# An antibody Fv against a cytoplasmic protein from Bacillota

The target is a small cytoplasmic protein from Bacillota, or possibly one domain of it. Its site is mostly helical, with hydrophobic side chains lying among acidic ones.

Target sequence: MLAKFKDLREQKKAYKECVKRSKALPNDYREVYNIASRYMLNFSTNDSSVINLFPEMLDMFEMGAAEGRDVLEIVGNDVMAFCDGLLEDVSAQTWTGKMRAKMNESIHKKLGR

Starting Fv: VH: QVQLQQSGAELVRPGASVTLSCKASGYAFTLQSIHWVKQTPVHGLEWIGTIFPRSGDAAYNQKFKGKAILTAGKSSSTAYMELRSLTSEDSAVYYCTGRFGPNYYWGQGTLVTVSA VL: DVVMTQTPLSLPVSLGDQASISCRSSQSLLLSNGLNNLHWYLQKPGQSPNLLIYKASNRISGVPDRFSGSGSGTDFTLKISRVEAEDLGVYFCSQDLGGMMTFGGGTKLEIK

Modelled complex:
Amino acid sequence: MLAKFKDLREQKKAYKECVKRSKALPNDYREVYNIASRYMLNFSTNDSSVINLFPEMLDMFEMGAAEGRDVLEIVGNDVMAFCDGLLEDVSAQTWTGKMRAKMNESIHKKLGR
Amino acid sequence: QVQLQQSGAELVRPGASVTLSCKASGYAFTLQSIHWVKQTPVHGLEWIGTIFPRSGDAAYNQKFKGKAILTAGKSSSTAYMELRSLTSEDSAVYYCTGRFGPNYYWGQGTLVTVSA
Amino acid sequence: DVVMTQTPLSLPVSLGDQASISCRSSQSLLLSNGLNNLHWYLQKPGQSPNLLIYKASNRISGVPDRFSGSGSGTDFTLKISRVEAEDLGVYFCSQDLGGMMTFGGGTKLEIK
Repeated sequence: MLAKFKDLREQKKAYKECVKRSKALPNDYREVYNIASRYMLNFSTNDSSVINLFPEMLDMFEMGAAEGRDVLEIVGNDVMAFCDGLLEDVSAQTWTGKMRAKMNESIHKKLGR
Repeated sequence: QVQLQQSGAELVRPGASVTLSCKASGYAFTLQSIHWVKQTPVHGLEWIGTIFPRSGDAAYNQKFKGKAILTAGKSSSTAYMELRSLTSEDSAVYYCTGRFGPNYYWGQGTLVTVSA
Repeated sequence: DVVMTQTPLSLPVSLGDQASISCRSSQSLLLSNGLNNLHWYLQKPGQSPNLLIYKASNRISGVPDRFSGSGSGTDFTLKISRVEAEDLGVYFCSQDLGGMMTFGGGTKLEIK
């Protein structure tokens, strides 16, 4: 409980820093980041697991921009597939994702299909 | 560009342990999971487990639980797999693979040969 | 565990032929977003697997348009409209629901 409150305050600070960092990106990187982060937030369900990916996305974007790379070289031409991959990885780690997989396996085993 | 560079071939005796490494470059290491896959002629491709570098958590195929231990070094951008109590059945090519965008990038594979 | 079953195990062809490979899963791979968590790989001799098709029907950049994927739920097909020598090797389907990967047994595409 206490760690949750401390984490929330740190998460708000980290989120505000992400907004500041995104505004410093070159235009094409910033537009892709804004679209990607907005899309991904649609799948956030009152926890910070999705928002906690944003600093690492920014690390990657800042590195790619500093190397002069095109943003689509960094995320691929299918930007939504990049986002979906991150969301699937978060889901695989979460209690809900692990629980759903085990429940489905148990049902199929019991039903023989 | 995204790369997964695996450690070199291993020739080991039964009963020993070996640690394989998989160094990632060209993306943020903690952003995506790293999977380990075993390949043999008899069983084909078998998923061993997944390391999630951000949390350090690992998920395992039940068949390999106790055989394989997956870890990650964030500062070195390297995933590790320890194979314990080696037998001839552990002789295989071992791959690491990681997701980046829609793609799965694969290491070049590490041949492990367990021989008396 | 999700079991992946490929047919055929061996597919002899002449260059220029159409090839068709089937993959069946023991559980539905259809996600809530309408995509199918099914992928196709080609492994050429002496190489690592290379992804060709992701989410059942989407070609990876650089994969020729003679490769197409189709299917939904539990039944999936990879088609090669005109086989070329560079297409020879072993094809695998895979799924990674819940972060747990499983692979089909492979289909060896080879010359008659």

Residues are numbered sequentially along each chain, not by an antibody scheme. All structures and changes in binding described here come from computation, not experiment.

At the start, heavy-chain L31 and F100 cover a hydrophobic patch made of target M60, I74, F82 and L86. Around it, heavy-chain T30 and R54 engage target E56, and heavy-chain S33 engages target D89. Heavy-chain R99 and light-chain K55 form salt bridges with target E88. Each trial is compared with the incumbent, the best design so far.

## The hydrophobic patch and its acidic border

Trial 1 combines heavy-chain S33→D and F100→M with light-chain Y54→V, and predicted affinity falls sharply. The variant cannot be placed reliably, so only the old contacts offer clues. Heavy-chain S33 hydrogen-bonds to target D89, which an aspartate would probably repel. Heavy-chain F100 lies against target M60 and I74, and light-chain Y54 hydrogen-bonds to target D78, as valine cannot. Any of the three could be responsible.

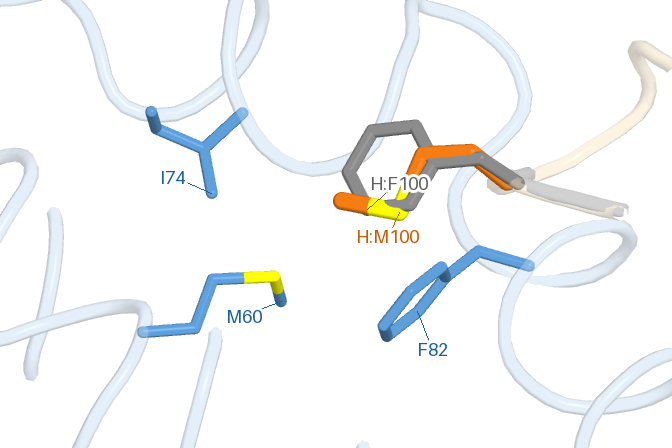
Heavy-chain F100→M, laid onto the earlier pose near target M60, I74 and F82, with the old side chain gray, the new one orange and target residues blue. In every panel, a dashed line is a polar contact in that particular model; the text goes by what most predictions agree on, which may be fewer bonds.

Trial 2, heavy-chain R99→N with light-chain G99→V, ranks far worse, again without a dependable pose. The arginine rests against target G85 and pairs with E88, whereas asparagine is shorter and uncharged. Valine adds bulk where the glycine only grazes target A92. Losing the salt bridge is a plausible cause, though the two effects cannot be separated.

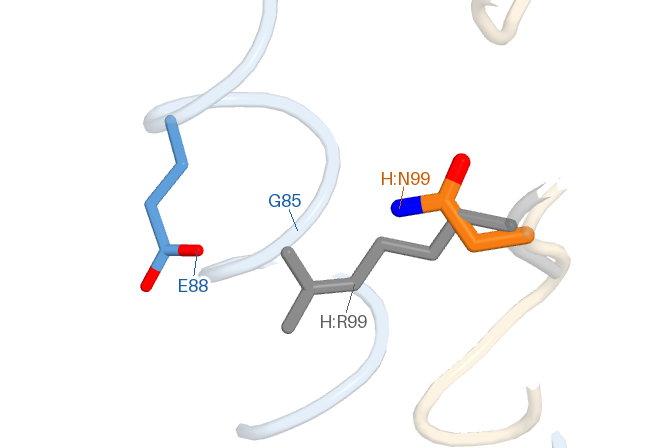
Heavy-chain R99→N, laid onto the earlier pose beside target G85 and E88.

## The light-chain loops and the polar contacts

Trial 3 makes three light-chain substitutions, N37→S, G98→D and M100→R, and gives a better predicted binder. Position 37 has no lasting contact before or after, and position 98 still just brushes target A92. The methionine hardly reaches target A101, but the arginine lies against target W95, and arginine generally pairs well with aromatic rings. Elsewhere, heavy-chain D57 gains a salt bridge with the target's own R100, while light-chain Y54 loses contact with target A81. No substitution can take sole credit, and all three enter the incumbent.

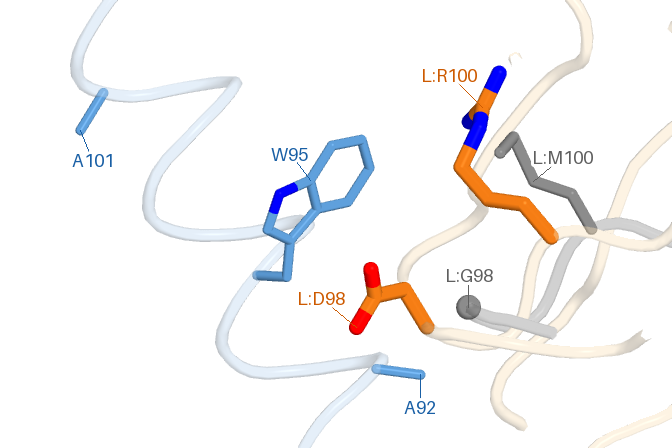
Light-chain G98→D and M100→R, with target A92, W95 and A101.

In trial 4, heavy-chain S33→I and light-chain D98→P are predicted to destabilize the complex severely. No trustworthy pose emerges. Isoleucine, like the aspartate tried earlier, lacks the hydroxyl that serine offers target D89. Proline replaces a residue that only skims target A92, but it could distort CDR-L3.

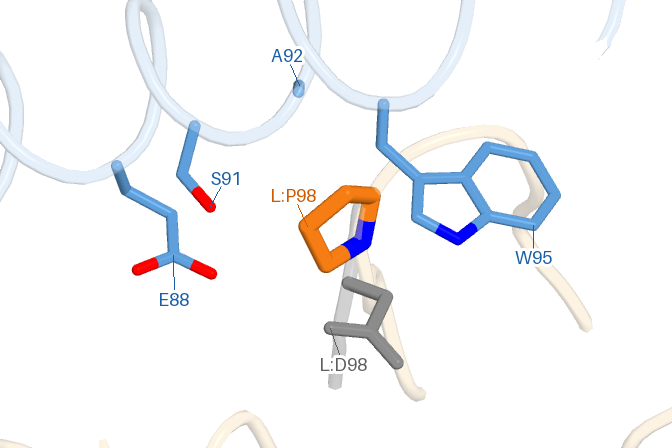
Light-chain D98→P, near target E88, S91, A92 and W95.

Trial 5 pairs heavy-chain T30→Y with F52→P, and the predicted effect is strongly negative. The model finds no convincing arrangement. The threonine hydrogen-bonds to target E56, and tyrosine would hold its hydroxyl much farther out. The phenylalanine covers target A92 and Q93 in the starting complex, so proline may both remove that surface and bend CDR-H2.

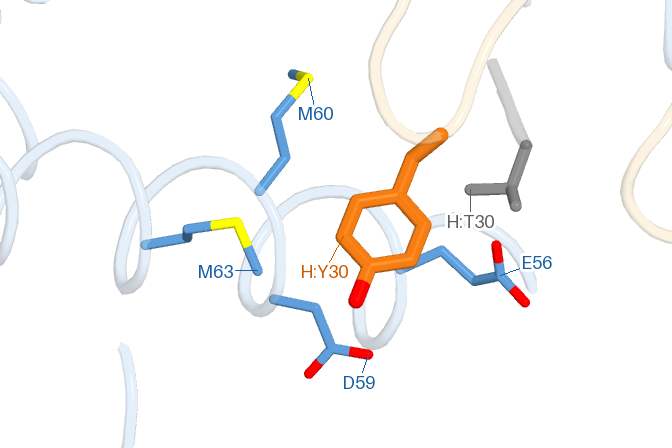
Heavy-chain T30→Y, laid onto the earlier pose near target E56, D59, M60 and M63.

Trial 6, heavy-chain Q32→L with light-chain D96→S, yields a poorer predicted binder. The glutamine lies against target L86, but the leucine finds no stable partner. The serine removes a negative charge close to target E88 and makes only slight contact there. The pose shifts: heavy-chain F52 trades target A92 for D89, heavy-chain F100 gains contact with target M60, and heavy-chain D57 loses its salt bridge with target R100. That rearrangement may cost more than the relief of repulsion returns.

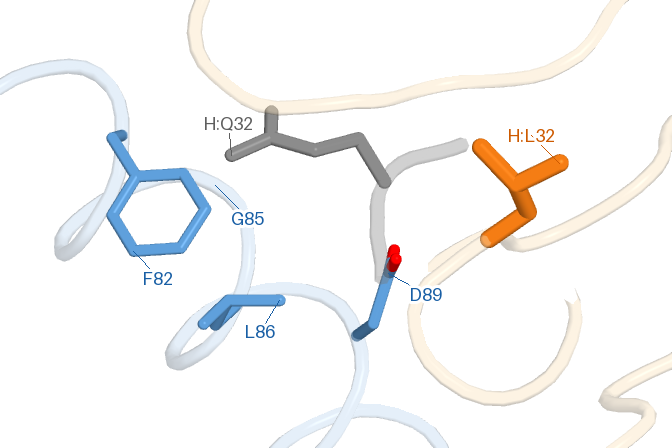
Heavy-chain Q32→L, with target F82, G85, L86 and D89.

Trial 7 makes light-chain Y54→K alone, and it ranks far worse. This framework tyrosine hydrogen-bonds to target D78. Lysine might seem a natural partner for an aspartate, yet the variant has no reliable pose. The site may need the ring's shape and firmly placed hydroxyl, which lysine and the earlier valine both lack.

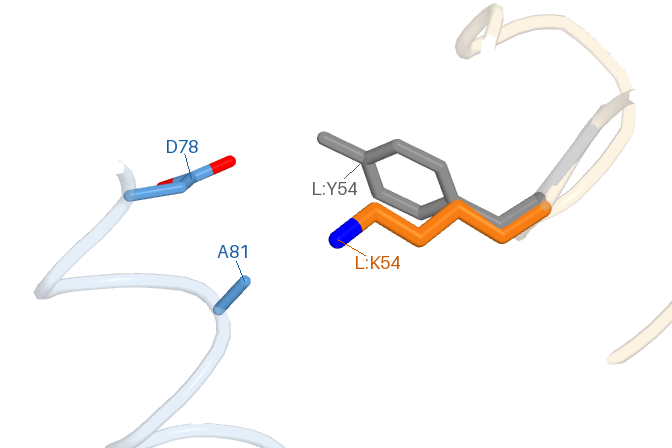
Light-chain Y54→K, laid onto the earlier pose beside target D78 and A81.

## CDR-H3 and the surroundings of target E88

With heavy-chain N103→Y in trial 8, predicted affinity rises. The asparagine has no persistent contact, and the tyrosine only grazes target V75 and G76. The clearer gains lie nearby: heavy-chain R99 settles against target E88 and adds a salt bridge with D89, while heavy-chain F100 gains contact with target M60. The ring may therefore act indirectly, by seating CDR-H3 better. This variant becomes the incumbent.

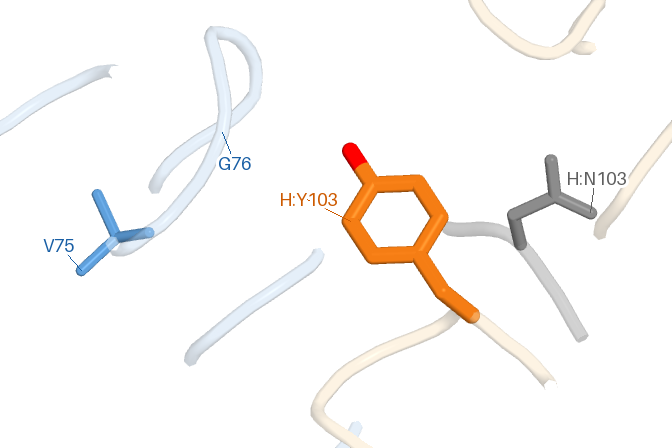
Heavy-chain N103→Y, beside target V75 and G76.

Trial 9 tests light-chain D96→S by itself, and the result is a far poorer predicted binder. Locally the exchange looks attractive, since a like charge near target E88 gives way to a hydrogen bond with it. However, the Fv adopts a different pose. Both variants carrying this serine move, which suggests that the aspartate helps maintain the binding geometry despite its charge.

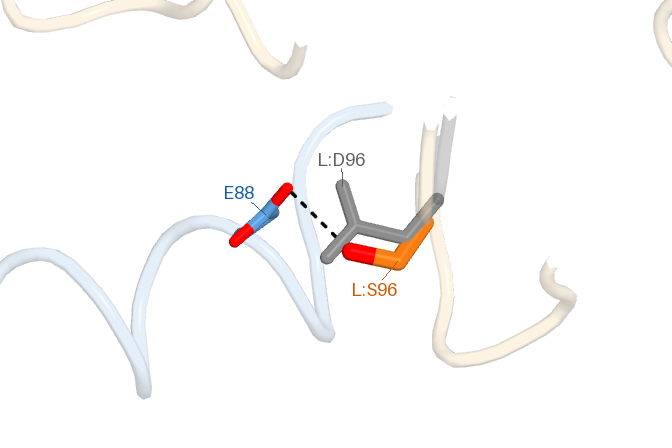
Light-chain D96→S near target E88, with the old binder laid onto the new pose.

In trial 10, heavy-chain F100→L leaves predicted affinity about the same. The phenylalanine contacts target M60 and F82, and the smaller leucine keeps only F82. Heavy-chain A28 picks up target M60, while heavy-chain R99 loses its close fit against target E88. Gains and losses appear to balance, and the incumbent stays.

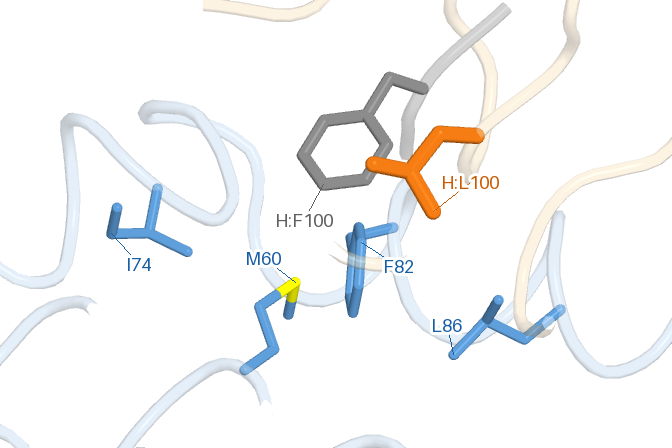
Heavy-chain F100→L, among target M60, I74, F82 and L86.

## CDR-H1 and the hydrophobic patch

Heavy-chain T30→S, in trial 11, ranks about level with the incumbent. The threonine both hydrogen-bonds to target E56 and rests against it, whereas the serine makes only light contact. That interaction seems to contribute little here, and the substitution is not kept.

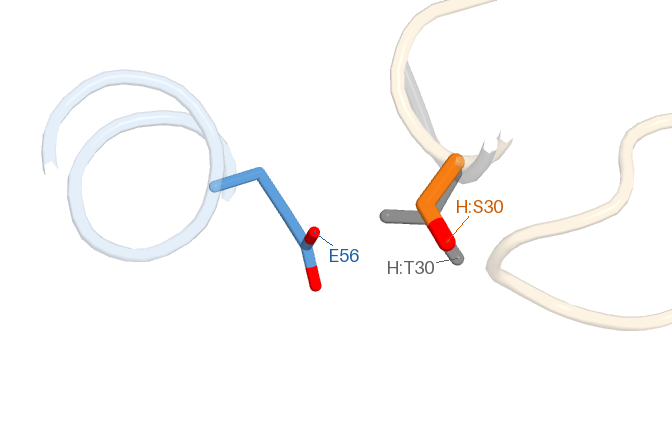
Heavy-chain T30→S, next to target E56.

Trial 12 joins heavy-chain Q32→M to F100→L, and the pair is predicted to stabilize the complex. In this incumbent the glutamine merely brushes target D89, as does the methionine. The leucine again keeps target F82 and gives up M60, and heavy-chain P102 now reaches F82 too. Since the leucine alone is neutral, the gain presumably comes from the methionine or from the combination, perhaps through a subtle repositioning of the loops. Both are carried forward.

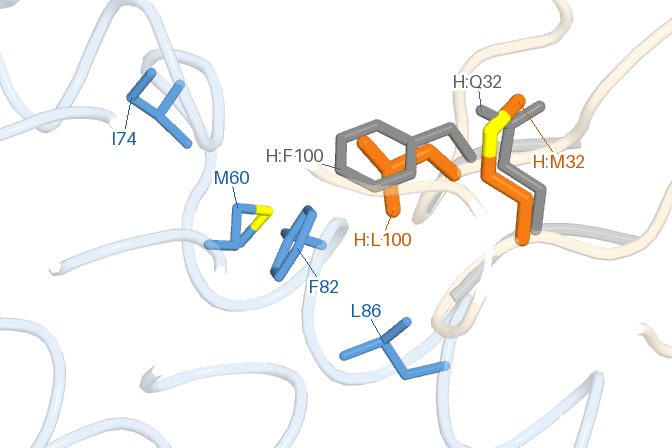
Heavy-chain Q32→M and F100→L, with target M60, I74, F82 and L86.

For heavy-chain A28→F in trial 13, the predicted effect is neutral. Alanine contacts target M60, and phenylalanine extends to I74 as well. An aromatic ring suits these hydrophobic side chains, but the added contact brings no clear gain, and the incumbent is unchanged.

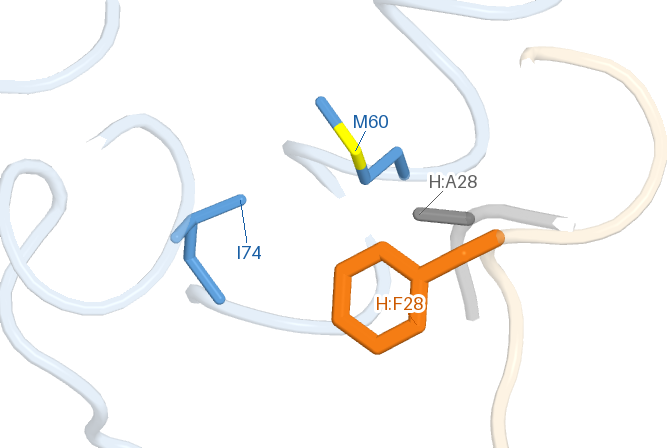
Heavy-chain A28→F, against target M60 and I74.

Trial 14 combines heavy-chain A28→F with T30→S and ranks better. The ring again spans target M60 and I74, and this time the serine preserves the hydrogen bond to target E56. The backbone of heavy-chain A58 also gains a hydrogen bond with target R100. Each substitution was neutral alone, although the serine was tested on an earlier incumbent. The smaller serine may let CDR-H1 accommodate the ring. Both join the incumbent.

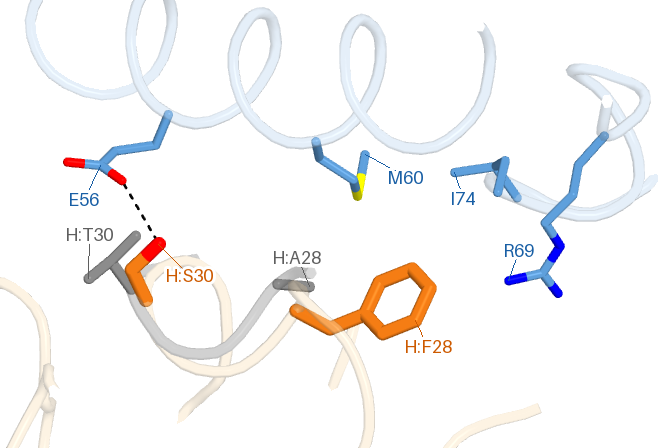
Heavy-chain A28→F and T30→S, with target E56, M60, R69 and I74.

In trial 15, heavy-chain L31→Y and S55→G make predicted affinity fall steeply, and the pose becomes uncertain. The leucine nestles among target E56, M57, M60 and L86, where a larger ring with a polar tip may not fit. Glycine also removes the serine's hydrogen bond to target Q93, so either could contribute.

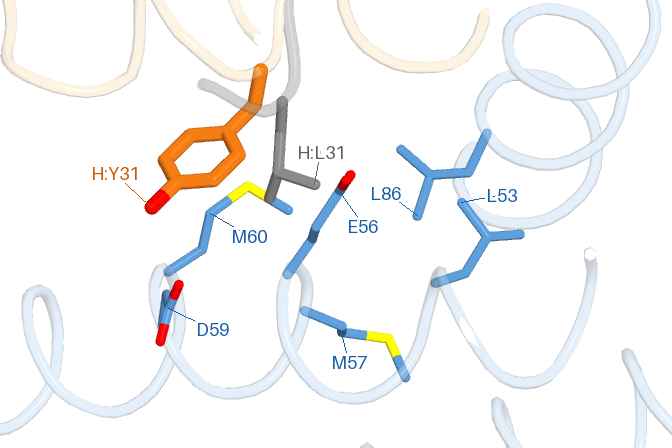
Heavy-chain L31→Y, among target L53, E56, M57, D59, M60 and L86.

Trial 16 tries heavy-chain L31→F with S55→N, and the predicted effect is heavily negative. The phenylalanine keeps the leucine's partners and adds target F82, and the asparagine still hydrogen-bonds to target Q93. However, heavy-chain Y27 loses its hydrogen bonds to target E67 and R69, and heavy-chain S30 loses its bond to target E56. Extra bulk at position 31 may push CDR-H1 out of place, which would fit the tyrosine result too, though neither ring is tested alone.

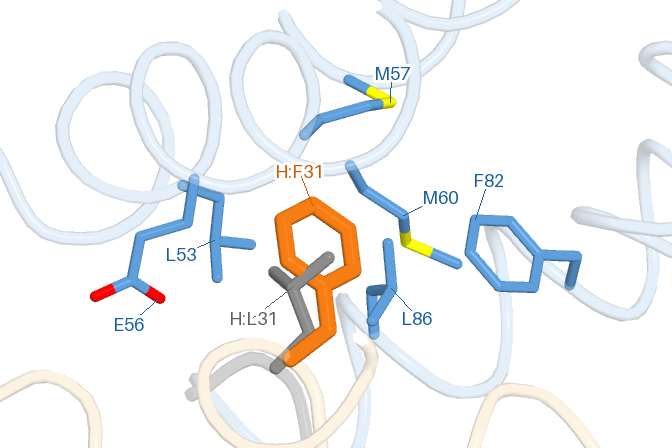
Heavy-chain L31→F, among target L53, E56, M57, M60, F82 and L86.

## The interface as a whole

The best design is the incumbent from trial 14, which ranks far better than the start and has a confidently predicted interface. It carries heavy-chain A28→F, T30→S, Q32→M, F100→L and N103→Y, with light-chain N37→S, G98→D and M100→R.

Final Fv: VH: QVQLQQSGAELVRPGASVTLSCKASGYFFSLMSIHWVKQTPVHGLEWIGTIFPRSGDAAYNQKFKGKAILTAGKSSSTAYMELRSLTSEDSAVYYCTGRLGPYYYWGQGTLVTVSA VL: DVVMTQTPLSLPVSLGDQASISCRSSQSLLLSNGLNSLHWYLQKPGQSPNLLIYKASNRISGVPDRFSGSGSGTDFTLKISRVEAEDLGVYFCSQDLDGRMTFGGGTKLEIK

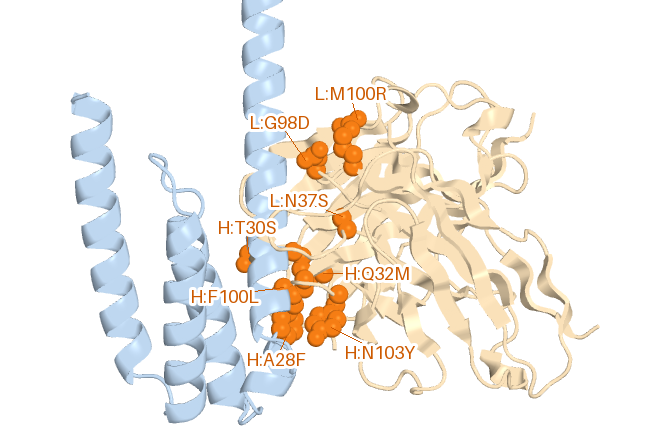
The whole final complex, with the target pale blue, the binder pale orange and side chains that differ from the start as orange spheres.

The predictions favor hydrophobic side chains of well-matched size over target M57, M60, I74, F82 and L86. On the heavy chain, that means aromatic rings at 27 and 28, leucine at 31, and leucine at 100 beside P102. Heavy-chain Y103 and M32 appear to help indirectly.

Around this patch, the predictions favor keeping partners for the target's acids. Heavy-chain R99 pairs with target E88 and D89, and light-chain K55 with target E88. Small hydroxyl side chains at heavy-chain 30 and 33 serve target E56 and D89, while light-chain Y54 serves target D78. Heavy-chain F52 and S55 cover the region around target Q93.

The clearest substitutions to avoid are light-chain Y54→K and D96→S, each strongly unfavorable alone in the predictions. Rings at heavy-chain 31, replacements for heavy-chain S33 or R99, and new loop prolines also fare badly, though only in combinations. Throughout, a new contact is predicted to be worth little if the surrounding interface is displaced.